# An antibody Fv against a sigma-70 region 2 domain

The binder covers a largely helical surface of an RNA polymerase sigma-70 region 2 domain-containing protein from Bacillaceae. This surface comprises a helix bearing basic side chains, the loop that follows it, and a later helical stretch rich in nonpolar residues.

Target sequence: MQFEQLATQYTPMIHRIMNKLHIYKNKEDYHQIGLIALWEAHTKFDSAKGAFPPYAYSYIQGRILNALTKDAAFSDKPS

Starting Fv: VH: EVQLVESGGGLVQPDGSLRLSCAVSGYSLNSRYISNWIRQTPGKGLEWVASVNVVGKTAYNPSVKGRITISRDGSKNTFYLQMNSLRAEDTAVYYCAKDLNTYEGYGFDVWGQGTLVTVSS VL: DIQLTQSPSSLSASVGDRVTITCRASKSISDIFANDLNWYQQKPGRAPKLLIYAASNLQSGVPSRFSGSGSGTHFTLTISSLQPEDFATYYCQQDVRRLWTFGQGTKVEIK

Here is the predicted structure of the unmutated complex.
């Protein structure tokens, strides 16, 4: 499967994760982080150990959370 | 055993302020779970109010925007709802809740018992 | 924003009856990875209890007489054999779109 097809297929999963993490600003940046994480998950995945969608979900969520933690500009103050 | 316990409800005058607390045990607020407030009135049913995640990013129902603030303190394993400029329509039972955080879904899987907020003059 | 409409608003049924409650979404809430319509049971004076998540997954500790189905805009909760303890109000809820919303509730009375 070419990466472009994989990315198109998994874009809804990335958006679902971003919505739950309240990522409403800099969406393009976090979407790219999600795509990179999807590619990394795809290259590391061992089909003998489980299904890819749950593996990809955990991998992408972890990478996006790490990016949020490092980005102090997303420390959102209540208005 | 996961538990959430609300406190801080009571009677308050219109335009007043109140702070609710949700004490959490059985899991850490520093985990990936989202912390939520949901309220319920006899006439309007259940309404999601606000959420905050482990890195402090928040989301609010537009109906409470600008008057209500959710926050968290991971060191106390507690999250809060600060309510200002209270109106009669804010009278409700306020629940705190944890979500599932799985590939399969996110439903609110554990709820507190609720705390009543009454806004009356 | 996604509005959820339940039907019926209330019903009366006998112990042992098969009961079906519907939830209709104003816009589709499904895709190939997500079908995030949840069902809750609430008894008087108690917090809601999660029964079904993602349309059809039974939450741990929930009796197998409860089941859920549906996708897109049409969802159902079914109780295959109503028991006296199933007297309650049932709510659907979506957590797909930014503004997470609940249905108005369906009250089930045991007759």
């Amino acid at each position: 499967m070419q990466f472009e097809q994989l990315a198109t297929q998994y874009t809804p999963m990335i958006h679902r994760i971003m919505n739950k993490l309240h990522i409403y600003k800099n969406k393009e940046d976090y979407h790219q982080i999600g795509l990179i994480a999807l590619w990394e998950a795809h290259t590391k995945f061992d089909s003998a150990k489980g299904a890819f969608p749950p593996y990809a979900y955990s991998y992408i969520q972890g990478r996006i959370l790490n990016a949020l933690t490092k980005d102090a500009a997303f420390s959102d103050k209540p208005s | 055993e996961v538990q959430l316990v609300e406190s801080g409800g009571g009677l308050v005058q219109p335009d007043g302020s109140l702070r609710l607390s949700c004490a959490v045990s059985g899991y850490s607020l520093n985990s990936r779970y989202i912390s939520n407030w949901i309220r319920q009135t006899p006439g309007k049913g259940l309404e999601w109010v606000a959420s905050v995640n482990v890195v402090g990013k928040t989301a609010y129902n537009p109906s409470v925007k600008g008057r209500i603030t959710i926050s968290r303190d991971g060191s106390k394993n507690t999250f809060y709802l600060q309510m200002n400029s209270l109106r009669a329509e804010d009278t409700a039972v306020y629940y705190c809740a944890k979500d599932l955080n799985t590939y399969e879904g996110y439903g609110f899987d554990v709820w507190g018992q609720g705390t009543l907020v009454t806004v009356s003059s | 924003d996604i509005q959820l409409t339940q039907s019926p608003s209330s019903l009366s049924a006998s112990v042992g009856d098969r009961v079906t409650i519907t939830c209709r979404a104003s816009k589709s809430i499904s895709d190939i990875f997500a079908n995030d319509l949840n069902w809750y049971q609430q008894k008087p004076g108690r917090a809601p209890k999660l029964l079904i998540y993602a349309a059809s997954n039974l939450q741990s500790g929930v009796p197998s007489r409860f089941s859920g189905s549906g996708s897109g805009t049409h969802f159902t909760l079914t109780i295959s054999s109503l028991q006296p303890e199933d007297f309650a109000t049932y709510y659907c809820q979506q957590d797909v779109r930014r503004l997470w919303t609940f249905g108005q509730g369906t009250k089930v009375e045991i007759k």

The prefixes H: and L: mark the binder's heavy and light chains, and unprefixed residues belong to the target. Numbering is sequential along each chain. All structures and outcomes here are computed rather than measured.

At the start, CDR-H3 and CDR-L1 cover the region around Met13, Arg16 and Tyr57. CDR-H2 reaches Leu68 and shares the loop residues His22 and Tyr24 with CDR-L3. Each step mutates the running best, initially this starting design.

## Step 1: H:S51Q/L:R97T

The predicted outcome of H:S51Q/L:R97T for target engagement is essentially no change. H:Gln51 hydrogen-bonds to His22, which the shorter serine only grazes, while L:Thr97 gives up the arginine's faint contact with Asn19. Losses elsewhere, including the hydrogen bond from H:Asn101 to Tyr57, may offset the gain. Neither mutation is kept.

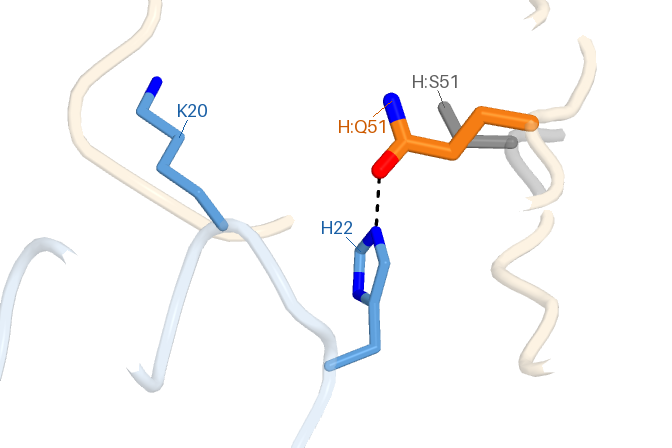
H:S51Q beside Lys20 and His22, with the old side chain gray, the new one orange and target residues blue. Each close-up shows one of several predicted models, with close polar atoms joined by dashes; only those that persist from model to model count as bonds in the text.

## Step 2: L:R98W

After L:R98W, the binder is predicted to bind much as before. In CDR-L3, the arginine rests against Tyr24 but brings its positive charge near Lys27. Tryptophan removes that repulsion along with most of the Tyr24 contact, plausibly an even trade. Arginine stays.

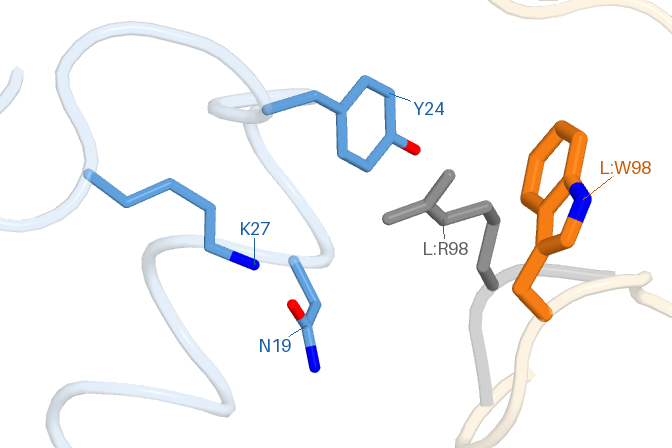
L:R98W with Asn19, Tyr24 and Lys27.

## Step 3: H:Y103N

Against the running best, H:Y103N loses on predicted affinity. The CDR-H3 tyrosine lies across Met13, Pro53, Pro54 and Tyr57, a largely nonpolar patch suited to an aromatic ring. The asparagine variant cannot be placed reliably on the target, so contacts do not explain the loss. It is discarded.

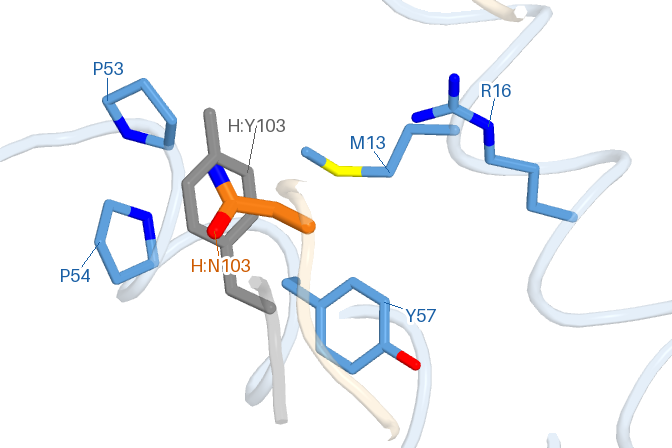
H:Y103N with Met13, Arg16, Pro53, Pro54 and Tyr57.

## Step 4: H:Y103I

Against the target, H:Y103I is predicted to perform far worse than the running best. Its binding geometry is also uncertain, but hydrophobicity alone appears insufficient to replace tyrosine on this patch. Isoleucine's branched shape may fit poorly, and tyrosine is retained.

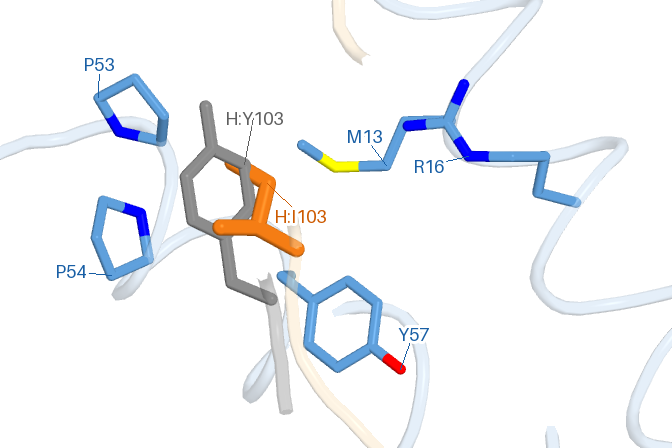
H:Y103I with Met13, Arg16, Pro53, Pro54 and Tyr57.

## Step 5: H:Y103S/L:I32P

Engineered into the running best, H:Y103S/L:I32P loosens predicted binding. The pair removes both the tyrosine ring and the CDR-L1 isoleucine that leans on Gln9. No dependable model of the complex emerges, and this step alone cannot apportion the loss. The pair is dropped.

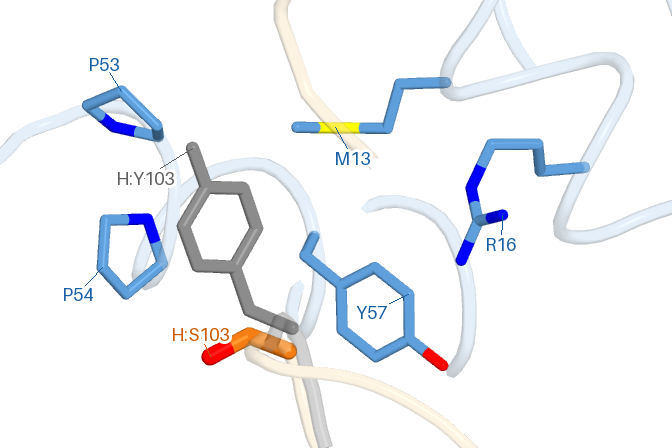
H:Y103S, one mutation of the pair, with Met13, Arg16, Pro53, Pro54 and Tyr57.

## Step 6: L:D31R

Variant L:D31R brings a predicted affinity loss. The mutation reverses a charge in CDR-L1, where the aspartate only brushes Pro12. The variant's placement is uncertain, leaving the cause unresolved, and aspartate stays.

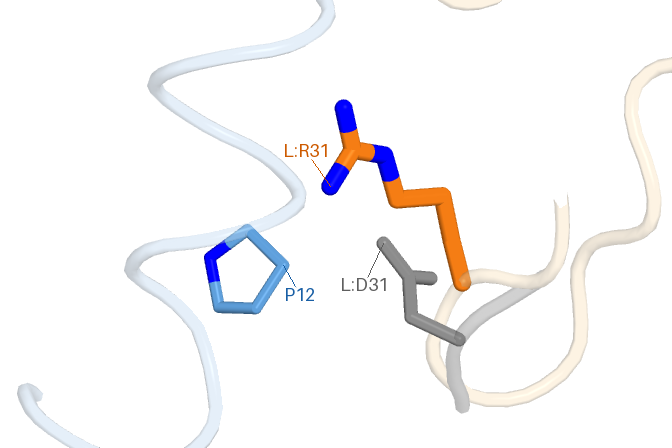
L:D31R near Pro12, with the variant laid onto the earlier design's pose.

## Step 7: H:Y103S

For H:Y103S alone, the computed outcome is little change in engagement. Serine keeps the Tyr57 contact, loses the rest of the patch and forms a backbone hydrogen bond with Arg16. New contacts from H:Arg32 to Ser58 and Gln61, and from H:Asn53 to Leu21, may compensate. The tie implicates L:I32P, alone or in combination, in the loss at step 5. The starting design remains the running best.

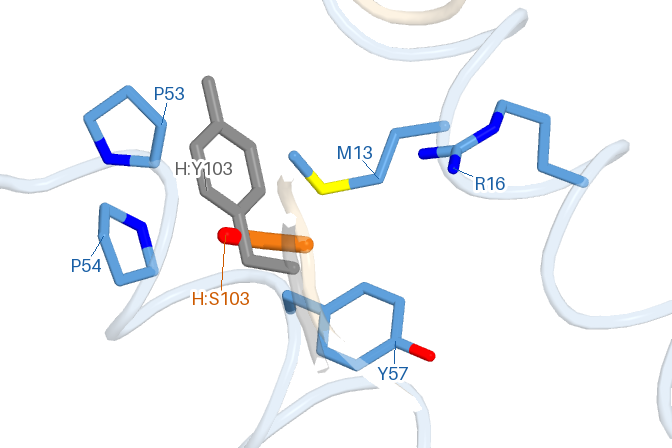
H:Y103S with Met13, Arg16, Pro53, Pro54 and Tyr57.

## Step 8: H:K57F

After H:K57F, the binder is predicted to bind more tightly. The CDR-H2 lysine merely skims Leu21, His22 and Leu68, whereas phenylalanine settles against His22 and Leu68. An uncharged ring probably buries this surface better than a flexible, charged chain does. H:Ile34 also gains contact with Leu21 and H:Val55 with Ala72, although L:Ile32 leaves Gln9. This variant becomes the running best.

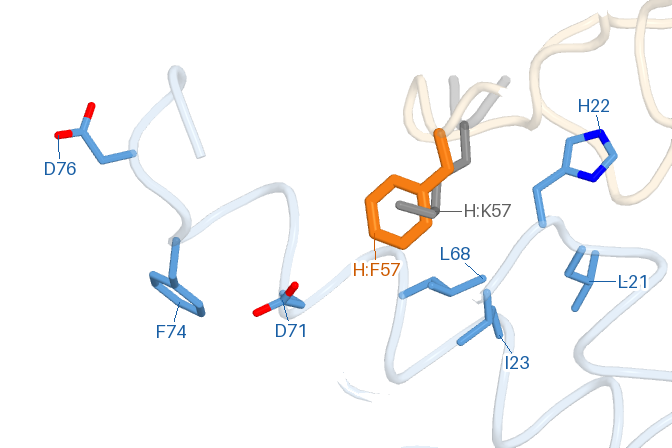
H:K57F amid target residues including Leu21, His22, Ile23 and Leu68.

## Step 9: H:Y103L

Against the new running best, H:Y103L loses heavily on predicted affinity. Leucine holds Pro54 and Tyr57 but gives up Met13, Pro53 and the backbone hydrogen bond that tyrosine now makes with Arg16. The salt bridge from H:Asp99 to Lys20 also disappears. Since serine is tolerated in the earlier design, the cost may reflect disturbance of CDR-H3 more than lost ring contact. Leucine is rejected.

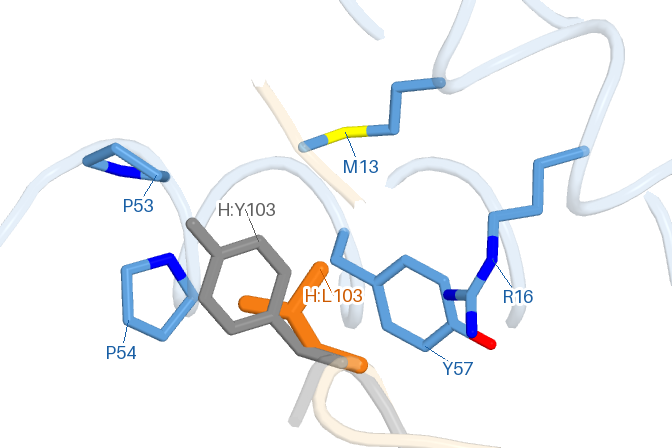
H:Y103L with Met13, Arg16, Pro53, Pro54 and Tyr57.

## Step 10: H:Y103W/L:A34V

The H:Y103W/L:A34V variant is expected to perform worse than the running best. Tryptophan still covers Pro53, Pro54 and Tyr57 but loses Met13 and the backbone bond with Arg16. L:Val34 touches Arg16 as the alanine does. Added bulk at either site could be responsible, and neither mutation is kept.

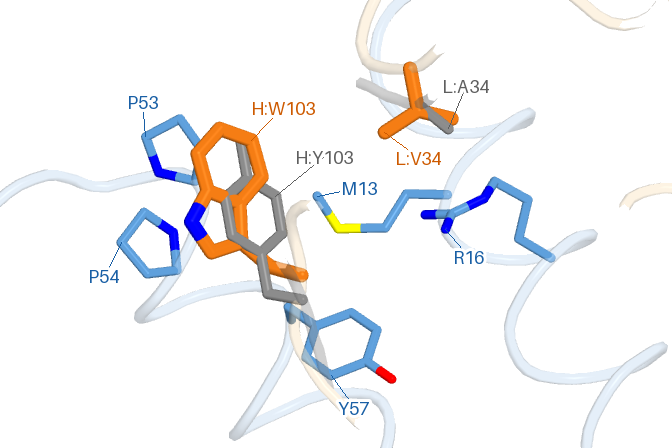
H:Y103W/L:A34V with Met13, Arg16, Pro53, Pro54 and Tyr57.

## Step 11: H:R32K/H:T58N

Introduced together, H:R32K/H:T58N tighten modelled binding. In CDR-H1, lysine stays at the margin of Leu21, Gln61 and Leu65, like the arginine. In CDR-H2, asparagine retains the threonine's glancing contact with Tyr24 but not with His22. These contacts do not explain the gain, and neither mutation can be credited alone. Both are carried forward.

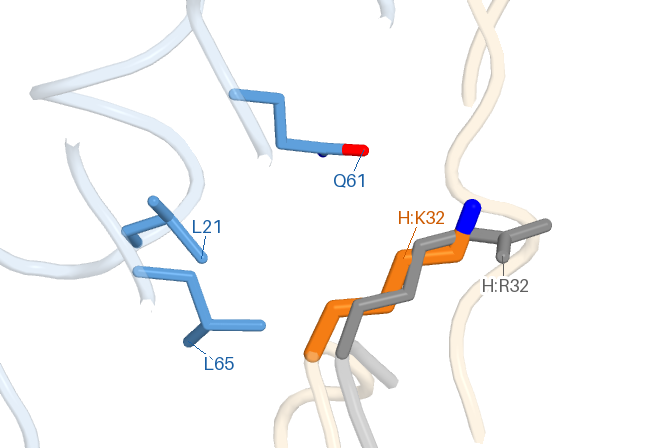
H:R32K with Leu21, Gln61 and Leu65.

## Step 12: H:D99S

Variant H:D99S yields a loss in predicted affinity. The CDR-H3 aspartate forms a salt bridge with Lys20, whereas the short, neutral serine makes no lasting target contact. Losing the charge pair is the likely cause, though H:Ile34 also parts from Leu21. Aspartate is retained.

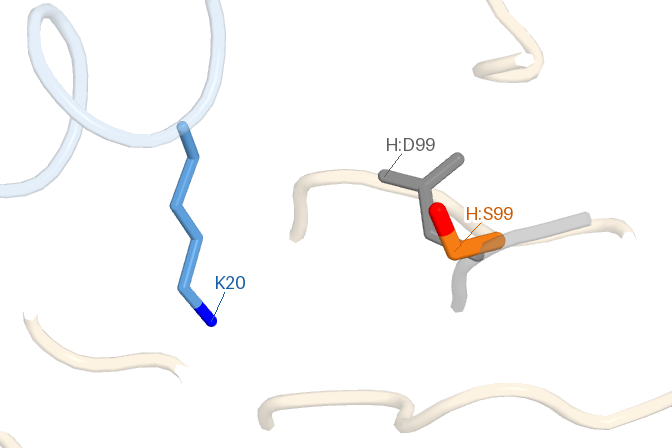
H:D99S with Lys20.

## Step 13: L:W100Y

The predicted outcome of L:W100Y is improved engagement. The CDR-L3 tryptophan lies against His22, while tyrosine hydrogen-bonds to it, a pairing that suits a hydroxyl and an imidazole. This bond and a new contact between L:Phe33 and Pro12 seem to outweigh losses elsewhere, including that of H:Ile34 with Lys20. The mutation joins the running best.

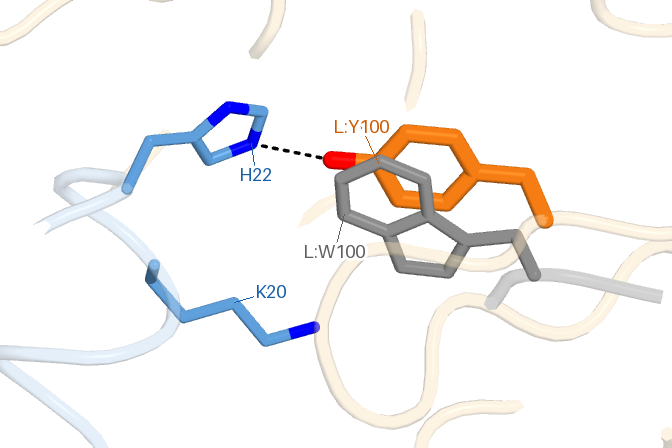
L:W100Y with Lys20 and His22.

## Step 14: H:F57W

After H:F57W, the binder is expected to bind more tightly. By this stage the phenylalanine sits against Ile23, Tyr24, Lys25 and Leu68, and tryptophan has the same partners. Its larger ring may cover them more fully, although no new contact accounts for the gain. Tryptophan is carried forward.

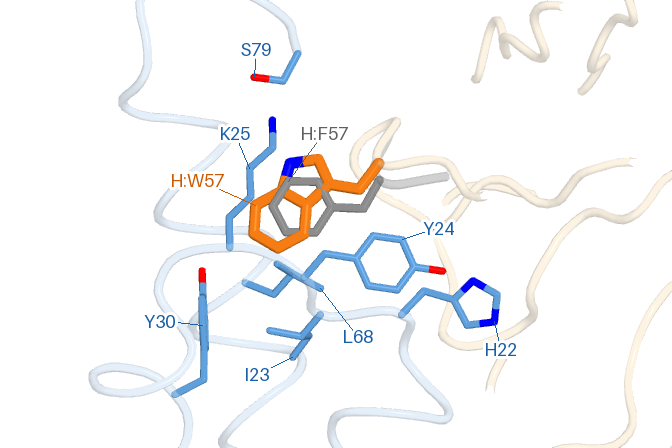
H:F57W amid target residues including Ile23, Tyr24, Lys25 and Leu68.

## Step 15: H:N58H

Against the running best, H:N58H roughly ties on predicted affinity. Both side chains scarcely reach Tyr24, so the histidine ring probably has little to engage. Asparagine stays.

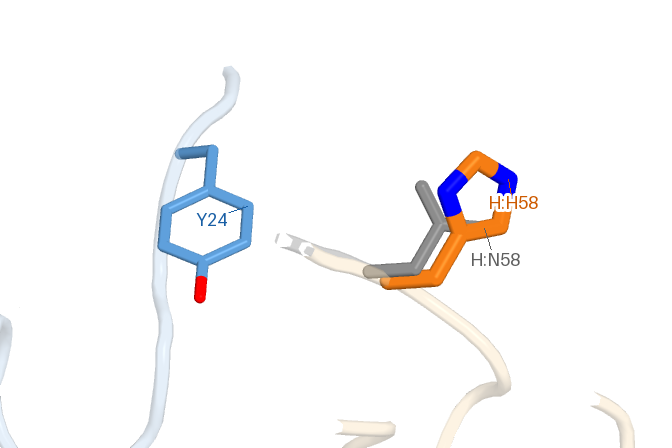
H:N58H with Tyr24.

## The resulting design

The overall best is the design from step 14, which carries H:R32K/H:K57W/H:T58N/L:W100Y. Its interface is modelled with confidence, and its predicted binding is far better than that of the starting Fv.

Final Fv: VH: EVQLVESGGGLVQPDGSLRLSCAVSGYSLNSKYISNWIRQTPGKGLEWVASVNVVGWNAYNPSVKGRITISRDGSKNTFYLQMNSLRAEDTAVYYCAKDLNTYEGYGFDVWGQGTLVTVSS VL: DIQLTQSPSSLSASVGDRVTITCRASKSISDIFANDLNWYQQKPGRAPKLLIYAASNLQSGVPSRFSGSGSGTHFTLTISSLQPEDFATYYCQQDVRRLYTFGQGTKVEIK

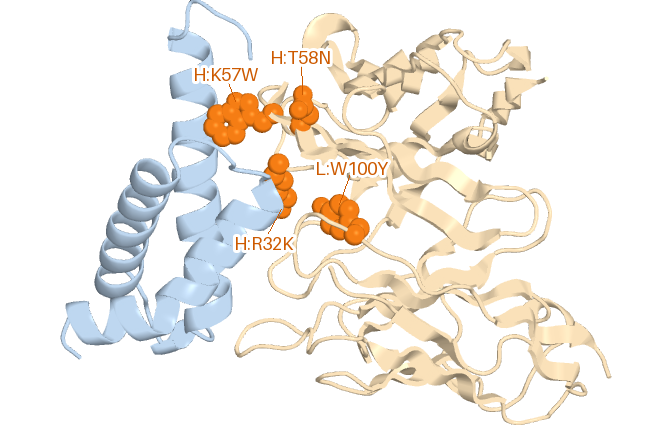
The final complex, with the target pale blue, the binder pale orange and the side chains that differ from the start as orange spheres.

## What this target wants from a binder

Around the target's loop, the predictions favor a large aromatic at H:57, with tryptophan the best of those tried, spanning Ile23 to Lys25 and Leu68. They also favor a tyrosine at L:100 that hydrogen-bonds to His22.

On the basic helix, they favor acidic partners. Aspartate outperforms serine at H:99, although its salt bridge is not among the final model's contacts. There, L:Asp36 pairs with Arg16 and Lys20, and L:Asp95 with Lys20, but neither is tested by mutation.

The patch of Met13, Pro53, Pro54 and Tyr57 is well served by tyrosine at H:103, which only serine matches among the replacements tried. The predictions argue strongly against leucine or isoleucine there, and also against asparagine. They disfavor L:D31R and the pairs H:Y103S/L:I32P and H:Y103W/L:A34V, while favoring H:Lys32 together with H:Asn58 at the interface's edge, for reasons the contacts leave open.